# Mutating a nanobody against a Xanthomonas helix-turn-helix domain-containing protein

Target sequence: MTTIETTMYTLGQIARAVYPQGDIPNAILDTLLTRPAAGLGMLADAAPAHAMRRTPDKHGDYDKLVGSLPADLTNGPIPVTNQGPFWTGWYHYMTALDRSKKWGPEQLARAGTLLFGDRWQSDLARALGVDDRRVRQWLSGDRKPPAGVWADIAGLLRQRQQEGLALLREMDAAD

Starting nanobody, numbered sequentially: DVQLVESGGGLVQPGGSLRLSCAASESTIAGEIMAWYRQGPGEQRELVAVILDEREIFYADSVKGRFTISRDNAKNMVYLLMSNLRPEDTAVYYCNRPSDGPWGQGTQVTVSS

Structure prediction before any mutation:
């Protein structure tokens, strides 16, 4: 993905993190889609009211996502043809919120084993940029993975799927 | 690559209704975000509606309450039901998969007396 595509994708995730019920005002949405820096400012003003105070670990997702944006964040204008990744990021975070409510240690272990094999805990922790202890806490049930963790796990699975399909296409072309 | 073909446009009187269809091929739309856009004469293309799943649908303020986006994943179809049409709804309407979809030819909707 280009820098613009990655920026818009991340903004979609941030917007959904701020509005976990999906009730984003159209004025904020329209600004995010066309004027990223201005739209981020509007999200920052809204964030304490909507996303972060109800779940202590949720402010970590917001800060991590914002920190991943370019230091010289563009203010557009972003043409319609480059706005698509925003909706992909919004949707991916929406499904991560659902998973954070419905999925637990068994699903975490299944994803980890599928991605990394038998010794998946350390490899998943490294892939997520977290301490091994955090993964053990999630697996034991002492803490729940936040939505951002489920978003990252889904991203790793999609990447693995894309890599597999690409290899199959190469193998088929060689015949 | 997904291929999207829009249909169902035409000439309609103000207050009338039309249903637009979007047939997808070469790739499933199940689990995908789908959207309708439109471009009026001399205007920039604008978002009309987005459907993520049954729980999350977004409409532009100008069409809210009058237009309904829906999908049939089994048939690989997206629909836009347009009711109480106004002259300002005159545009070429495009179906799009925001993640990677190309822009096609669209379907013309003309609302005039």
């Amino acid at each position: 993905m280009t820098t613009i595509e990655t920026t818009m994708y991340t903004l979609g995730q941030i917007a959904r993190a701020v509005y976990p019920q999906g009730d984003i005002p159209n004025a904020i949405l329209d600004t995010l889609l066309t004027r990223p820096a201005a739209g981020l400012g509007m999200l920052a003003d809204a964030a304490p009211a909507h996303a972060m105070r109800r779940t202590p670990d949720k402010h970590g997702d917001y800060d991590k996502l914002v920190g991943s944006l370019p230091a010289d964040l563009t203010n557009g204008p972003i043409p319609v043809t480059n706005q698509g990744p925003f909706w992909t990021g919004w949707y991916h975070y929406m499904t991560a919120l659902d998973r954070s409510k419905k999925w637990g240690p068994e699903q975490l272990a299944r994803a980890g084993t599928l991605l990394f094999g038998d010794r998946w805990q350390s490899d998943l922790a490294r892939a997520l940029g977290v301490d091994d202890r955090r993964v053990r806490q999630w697996l034991s049930g002492d803490r729940k993975p936040p939505a951002g963790v489920w978003a990252d796990i889904a991203g790793l699975l999609r990447q693995r799927q894309q890599e597999g399909l690409a290899l199959l296409r190469e193998m088929d072309a060689a015949d | 690559d997904v291929q999207l073909v829009e249909s169902g446009g035409g000439l309609v009187q103000p207050g009338g209704s039309l249903r637009l269809s979007c047939a997808a091929s070469e790739s499933t739309i199940a689990g995908e975000i789908m959207a309708w856009y439109r471009q009026g004469p001399g205007e920039q293309r604008e978002l009309v509606a987005v459907i993520l799943d049954e729980r999350e649908i977004f409409y532009a303020d100008s069409v809210k309450g009058r237009f309904t986006i829906s999908r049939d994943n089994a048939k690989n179809m997206v629909y836009l039901l347009m009711s109480n049409l106004r002259p300002e709804d005159t545009a070429v309407y495009y179906c799009n998969r925001p993640s990677d979809g190309p822009w096609g030819q669209g379907t013309q909707v003309t609302v005039s007396s």

Every structure and outcome here comes from computational prediction, with nothing measured in a laboratory.

## Trial 1: Leucine in place of Ile33

What does this mutation in the binder's CDR1 do?

Predicted binding is weaker. Both side chains rest against the target's Trp87 and Tyr91, so contacts alone do not explain the loss. The starting nanobody remains the parent sequence.

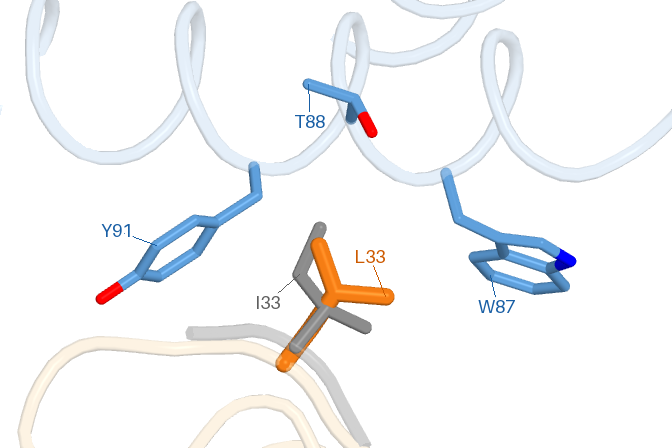
Leucine (orange) in place of Ile33 (gray), with target Trp87, Thr88 and Tyr91 (blue). Each close-up shows one of several predicted models, with close polar atoms joined by dashes; only those that persist from model to model count as bonds in the text.

## Trial 2: Proline in place of Leu52

How does CDR2 respond to proline?

Computed binding goes up, and this becomes the parent sequence. Position 52 keeps target Tyr91 but leaves Met94. Binder Val50 and Glu56 gain contacts with Tyr91, and binder Arg45 with target Val80, while some to target Trp87 and Trp90 disappear. Proline may settle the loop around Tyr91.

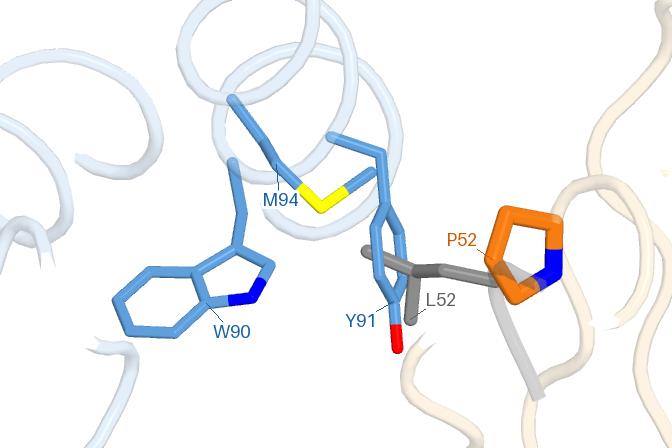
Proline in place of Leu52, with target Trp90, Tyr91 and Met94.

## Trial 3: Glutamine in place of Glu56

Does removing this CDR2 charge matter?

The mutation is predicted to destabilize the complex. Glutamine keeps the backbone hydrogen bond to target Tyr91 but loses the salt bridge to Arg16 and contact with Met94, which probably explains the cost. Glutamate stays.

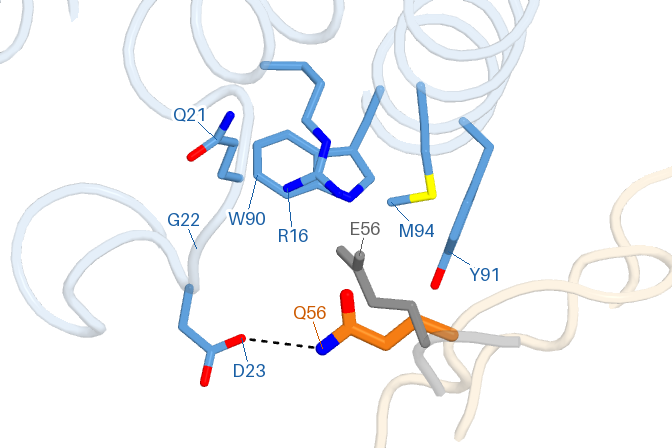
Glutamine in place of Glu56, with target Arg16, Tyr91 and Met94.

## Trial 4: Valine, phenylalanine and glycine in place of Ile33, Arg55 and Phe58

What happens when CDR1 and CDR2 change together?

Predicted binding is far weaker, and the set is discarded. In the parent sequence, Ile33 touches target Thr88 and Tyr91, Arg55 meets target Met94 and pairs with Asp98, and Phe58 covers target Leu29 and Trp87. The variant cannot be placed reliably, and no single mutation can be blamed.

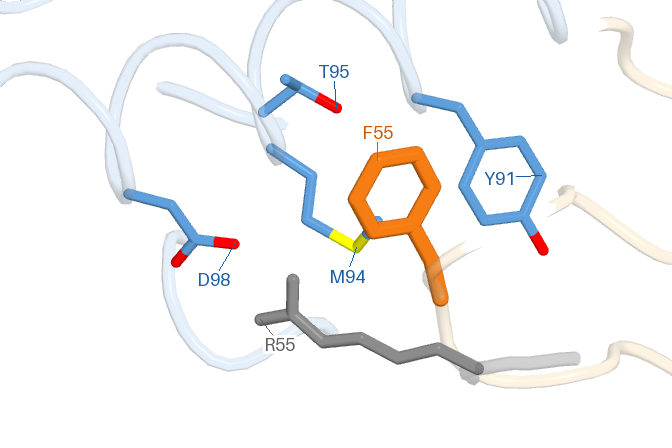
Phenylalanine in place of Arg55, overlaid on the parent pose, with target Met94 and Asp98.

## Trial 5: Leucine in place of Ile29

Does leucine suit this CDR1 position?

Computed binding is essentially unchanged. Neither residue consistently touches the target, and new contacts from binder Ser99 to target Thr88 bring no evident benefit. Isoleucine stays.

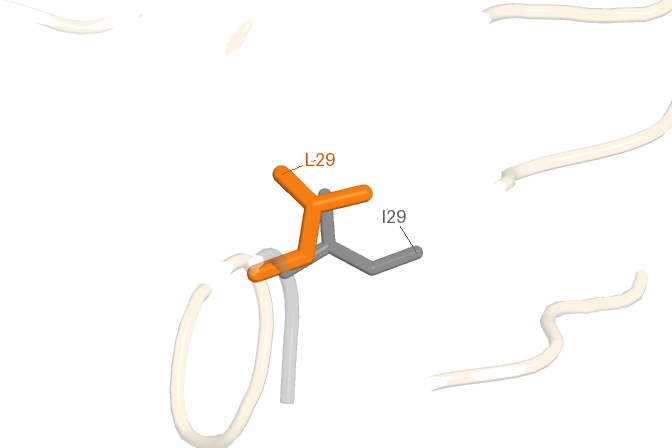
Leucine in place of Ile29, with no target residue near enough to show.

## Trial 6: Proline, leucine and proline in place of Ile33, Pro98 and Asp100

How does this combination across CDR1 and CDR3 fare?

It is predicted to stabilize the complex, and all three mutations carry forward. Pro33 keeps target Tyr91 but releases Thr88. Leu98 keeps target Gly84 and adds Trp87. Pro100 meets target Glu5, whereas aspartate had no stable partner. Added packing may outweigh contacts lost elsewhere, though individual contributions are unresolved.

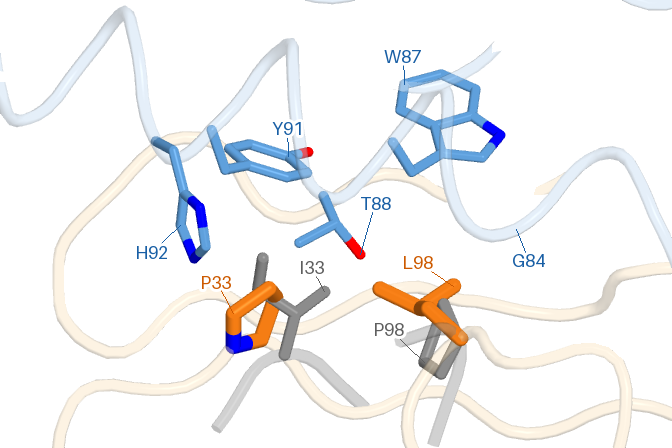
Leucine in place of Pro98 and proline in place of Ile33, with target Gly84, Trp87 and Tyr91.

## Trial 7: Lysine in place of Pro100

What does a positive charge do here in CDR3?

Computed binding falls sharply, so proline stays. Lysine might seem a natural partner for target Glu5, which proline touches, but no dependable binding arrangement emerges. The loop may need proline's constrained backbone.

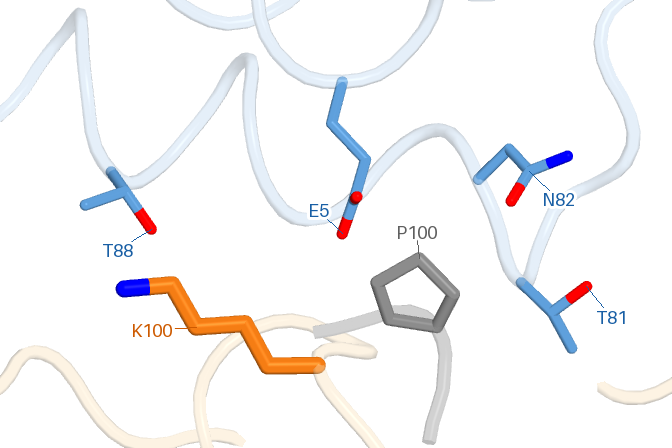
Lysine in place of Pro100, overlaid on the parent pose, with target Glu5 and Asn82.

## Trial 8: Leucine in place of Pro33

How does CDR1 take leucine now?

Predicted binding is weaker, and proline is retained. Leucine keeps target Tyr91 and adds Thr88, while contacts with target Leu29 and Asn26 return elsewhere. Having lost to both isoleucine and proline, leucine may simply have an awkward shape for this site.

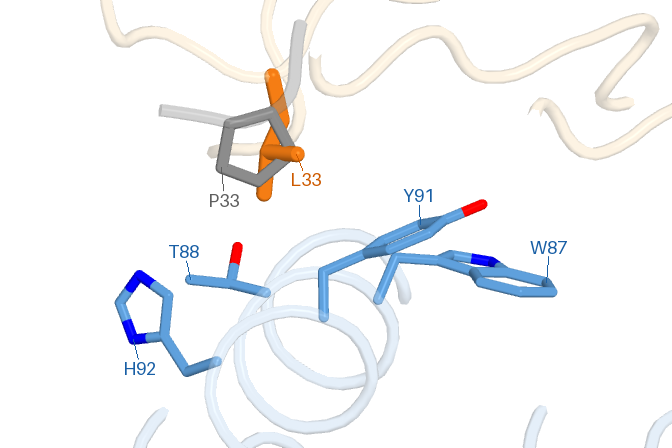
Leucine in place of Pro33, with target Thr88 and Tyr91.

## Trial 9: Leucine in place of Phe58

What follows from a smaller hydrophobic side chain in CDR2?

Predicted binding is stronger, making this the parent sequence. Leucine lies against target Trp87 as phenylalanine does, while binder Leu47 loses touch with that tryptophan. These contacts leave the gain unexplained.

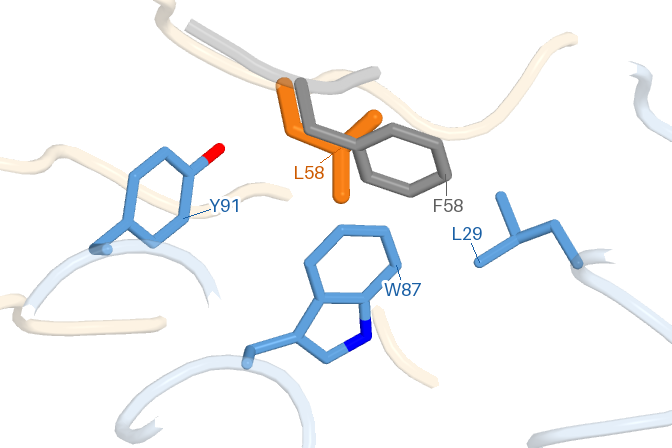
Leucine in place of Phe58, with target Leu29, Trp87 and Tyr91.

## Trial 10: Glycine, proline and aspartate in place of Arg55, Leu98 and Pro100

What if CDR3 reverts while CDR2 gains a glycine?

Computed binding drops steeply, and the parent sequence stands. Position 55 loses its salt bridge to target Asp98, position 98 leaves target Trp87, and position 100 leaves target Glu5, Asn82 and Pro85. The binder shifts, separating its Glu32 from target His92 and Arg158. Any of these losses could contribute.

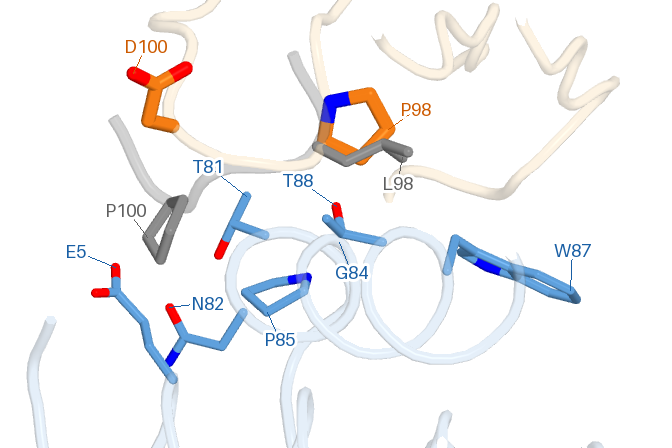
Proline in place of Leu98 and aspartate in place of Pro100, with target Glu5, Gly84 and Trp87.

## Trial 11: Glutamate, glutamine and glycine in place of Pro33, Val50 and Leu58

How do two polar residues and a glycine affect CDR1 and CDR2?

They are predicted to destabilize the complex severely and are dropped. The model finds no trustworthy orientation. In the parent sequence, Pro33 and Val50 contact target Tyr91 and Leu58 contacts target Trp87, so the combination plausibly strips hydrophobic cover from both rings.

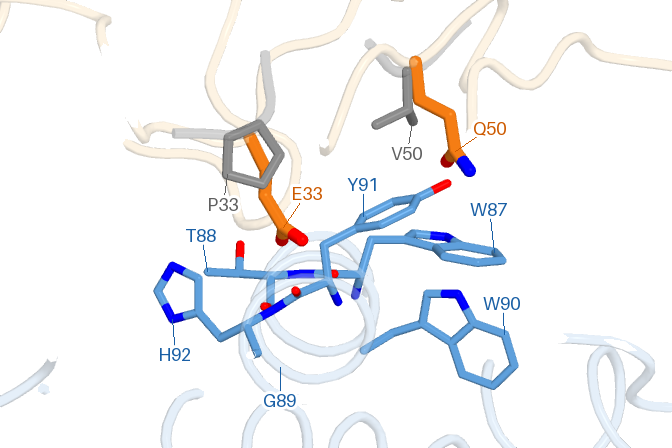
Glutamate in place of Pro33 and glutamine in place of Val50, overlaid on the parent pose, with target Trp87 and Tyr91.

## Trial 12: Phenylalanine in place of Pro100

Does an aromatic ring suit this CDR3 position?

Computed binding goes down, so proline remains. Phenylalanine keeps target Glu5 and Pro85 but loses Asn82. As with lysine, the loop may miss proline's compact, rigid shape.

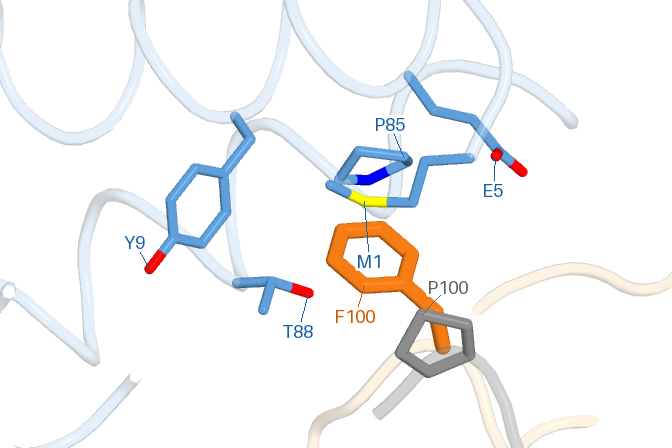
Phenylalanine in place of Pro100, with the parent overlaid on the new pose, beside target Glu5 and Pro85.

## Trial 13: Aspartate in place of Glu56

What does shortening this CDR2 acid do?

Predicted binding is much weaker, and glutamate is kept. Aspartate may fall short of target Arg16 and Met94, which glutamate reaches. Without a reliable modelled complex, the size of the loss remains unexplained.

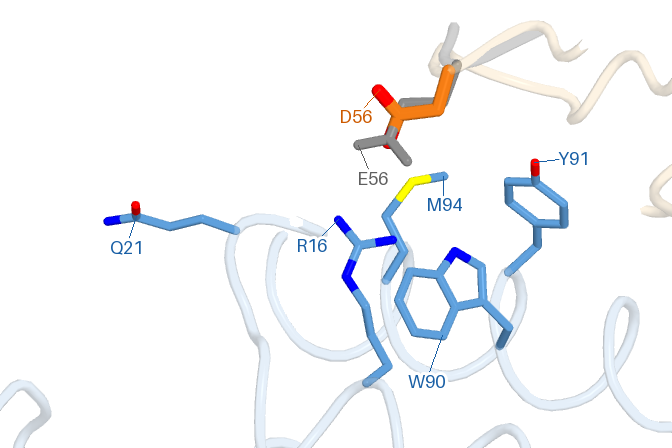
Aspartate in place of Glu56, with target Arg16, Tyr91 and Met94.

## Trial 14: Valine in place of Pro52

How does a branched residue fare here in CDR2?

Computed binding plunges, leaving the parent sequence unchanged. Proline sits against target Tyr91, whereas the valine variant cannot be positioned with confidence. Proline outperforms leucine too, suggesting that backbone shape matters beyond hydrophobicity.

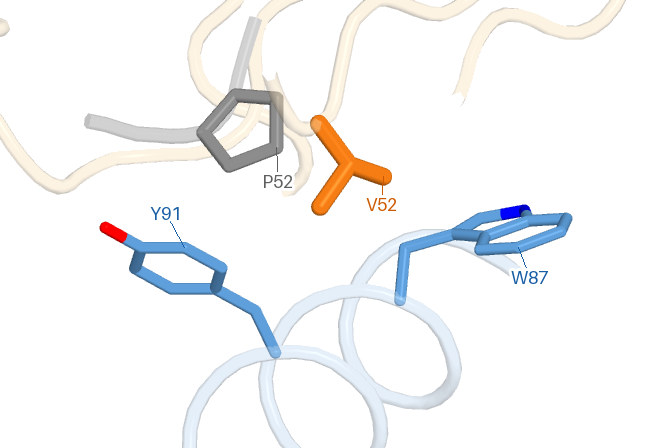
Valine in place of Pro52, with target Trp87 and Tyr91.

## Trial 15: Methionine, alanine and isoleucine in place of Pro52, Arg55 and Pro100

What do these nonpolar replacements in CDR2 and CDR3 bring?

Predicted binding is far weaker, and none is kept. Met52 adds target Trp87 and Trp90 to Tyr91, but Ala55 loses target Met94 and Asp98, and Ile100 retains only target Glu5. Binder Glu32 and Val50 also lose their partners. The cost cannot be assigned to one mutation.

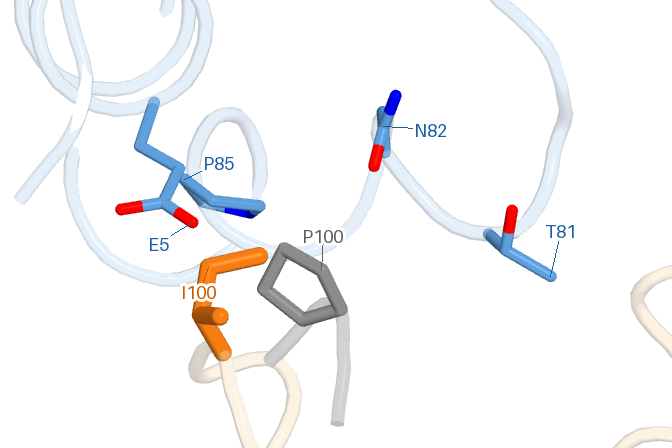
Isoleucine in place of Pro100, with target Glu5, Asn82 and Pro85.

## What this target wants from a binder

The best design comes from trial 9, with far stronger predicted binding than the start. It carries proline in place of Ile33, Leu52 and Asp100, and leucine in place of Phe58 and Pro98.

Final sequence: DVQLVESGGGLVQPGGSLRLSCAASESTIAGEPMAWYRQGPGEQRELVAVIPDEREILYADSVKGRFTISRDNAKNMVYLLMSNLRPEDTAVYYCNRLSPGPWGQGTQVTVSS

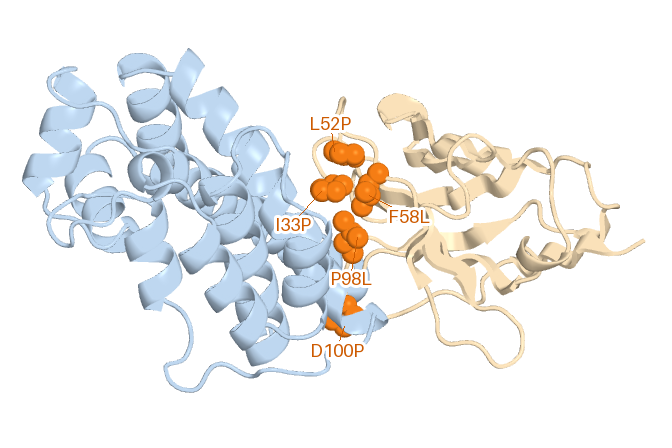
The final complex, with the target pale blue, the binder pale orange and mutated side chains as orange spheres.

The predictions favor compact nonpolar side chains around two target aromatics: binder Pro33, Val50 and Pro52 against Tyr91, and binder Leu58 and Leu98 against Trp87. Binder Pro100 suits the surface at target Glu5, Asn82 and Pro85, while the binder's framework residues Tyr37, Arg45 and Trp103 cover target Val80 and Thr81.

Salt bridges join binder Glu56, Arg55 and Glu32 to target Arg16, Asp98 and Arg158, respectively. Only Glu56 is tested alone, and both its charge and its length appear to matter.

The predictions disfavor replacing the three prolines, even where contacts increase, as well as combinations that remove Arg55 or put polar residues and glycine against the target's aromatic rings.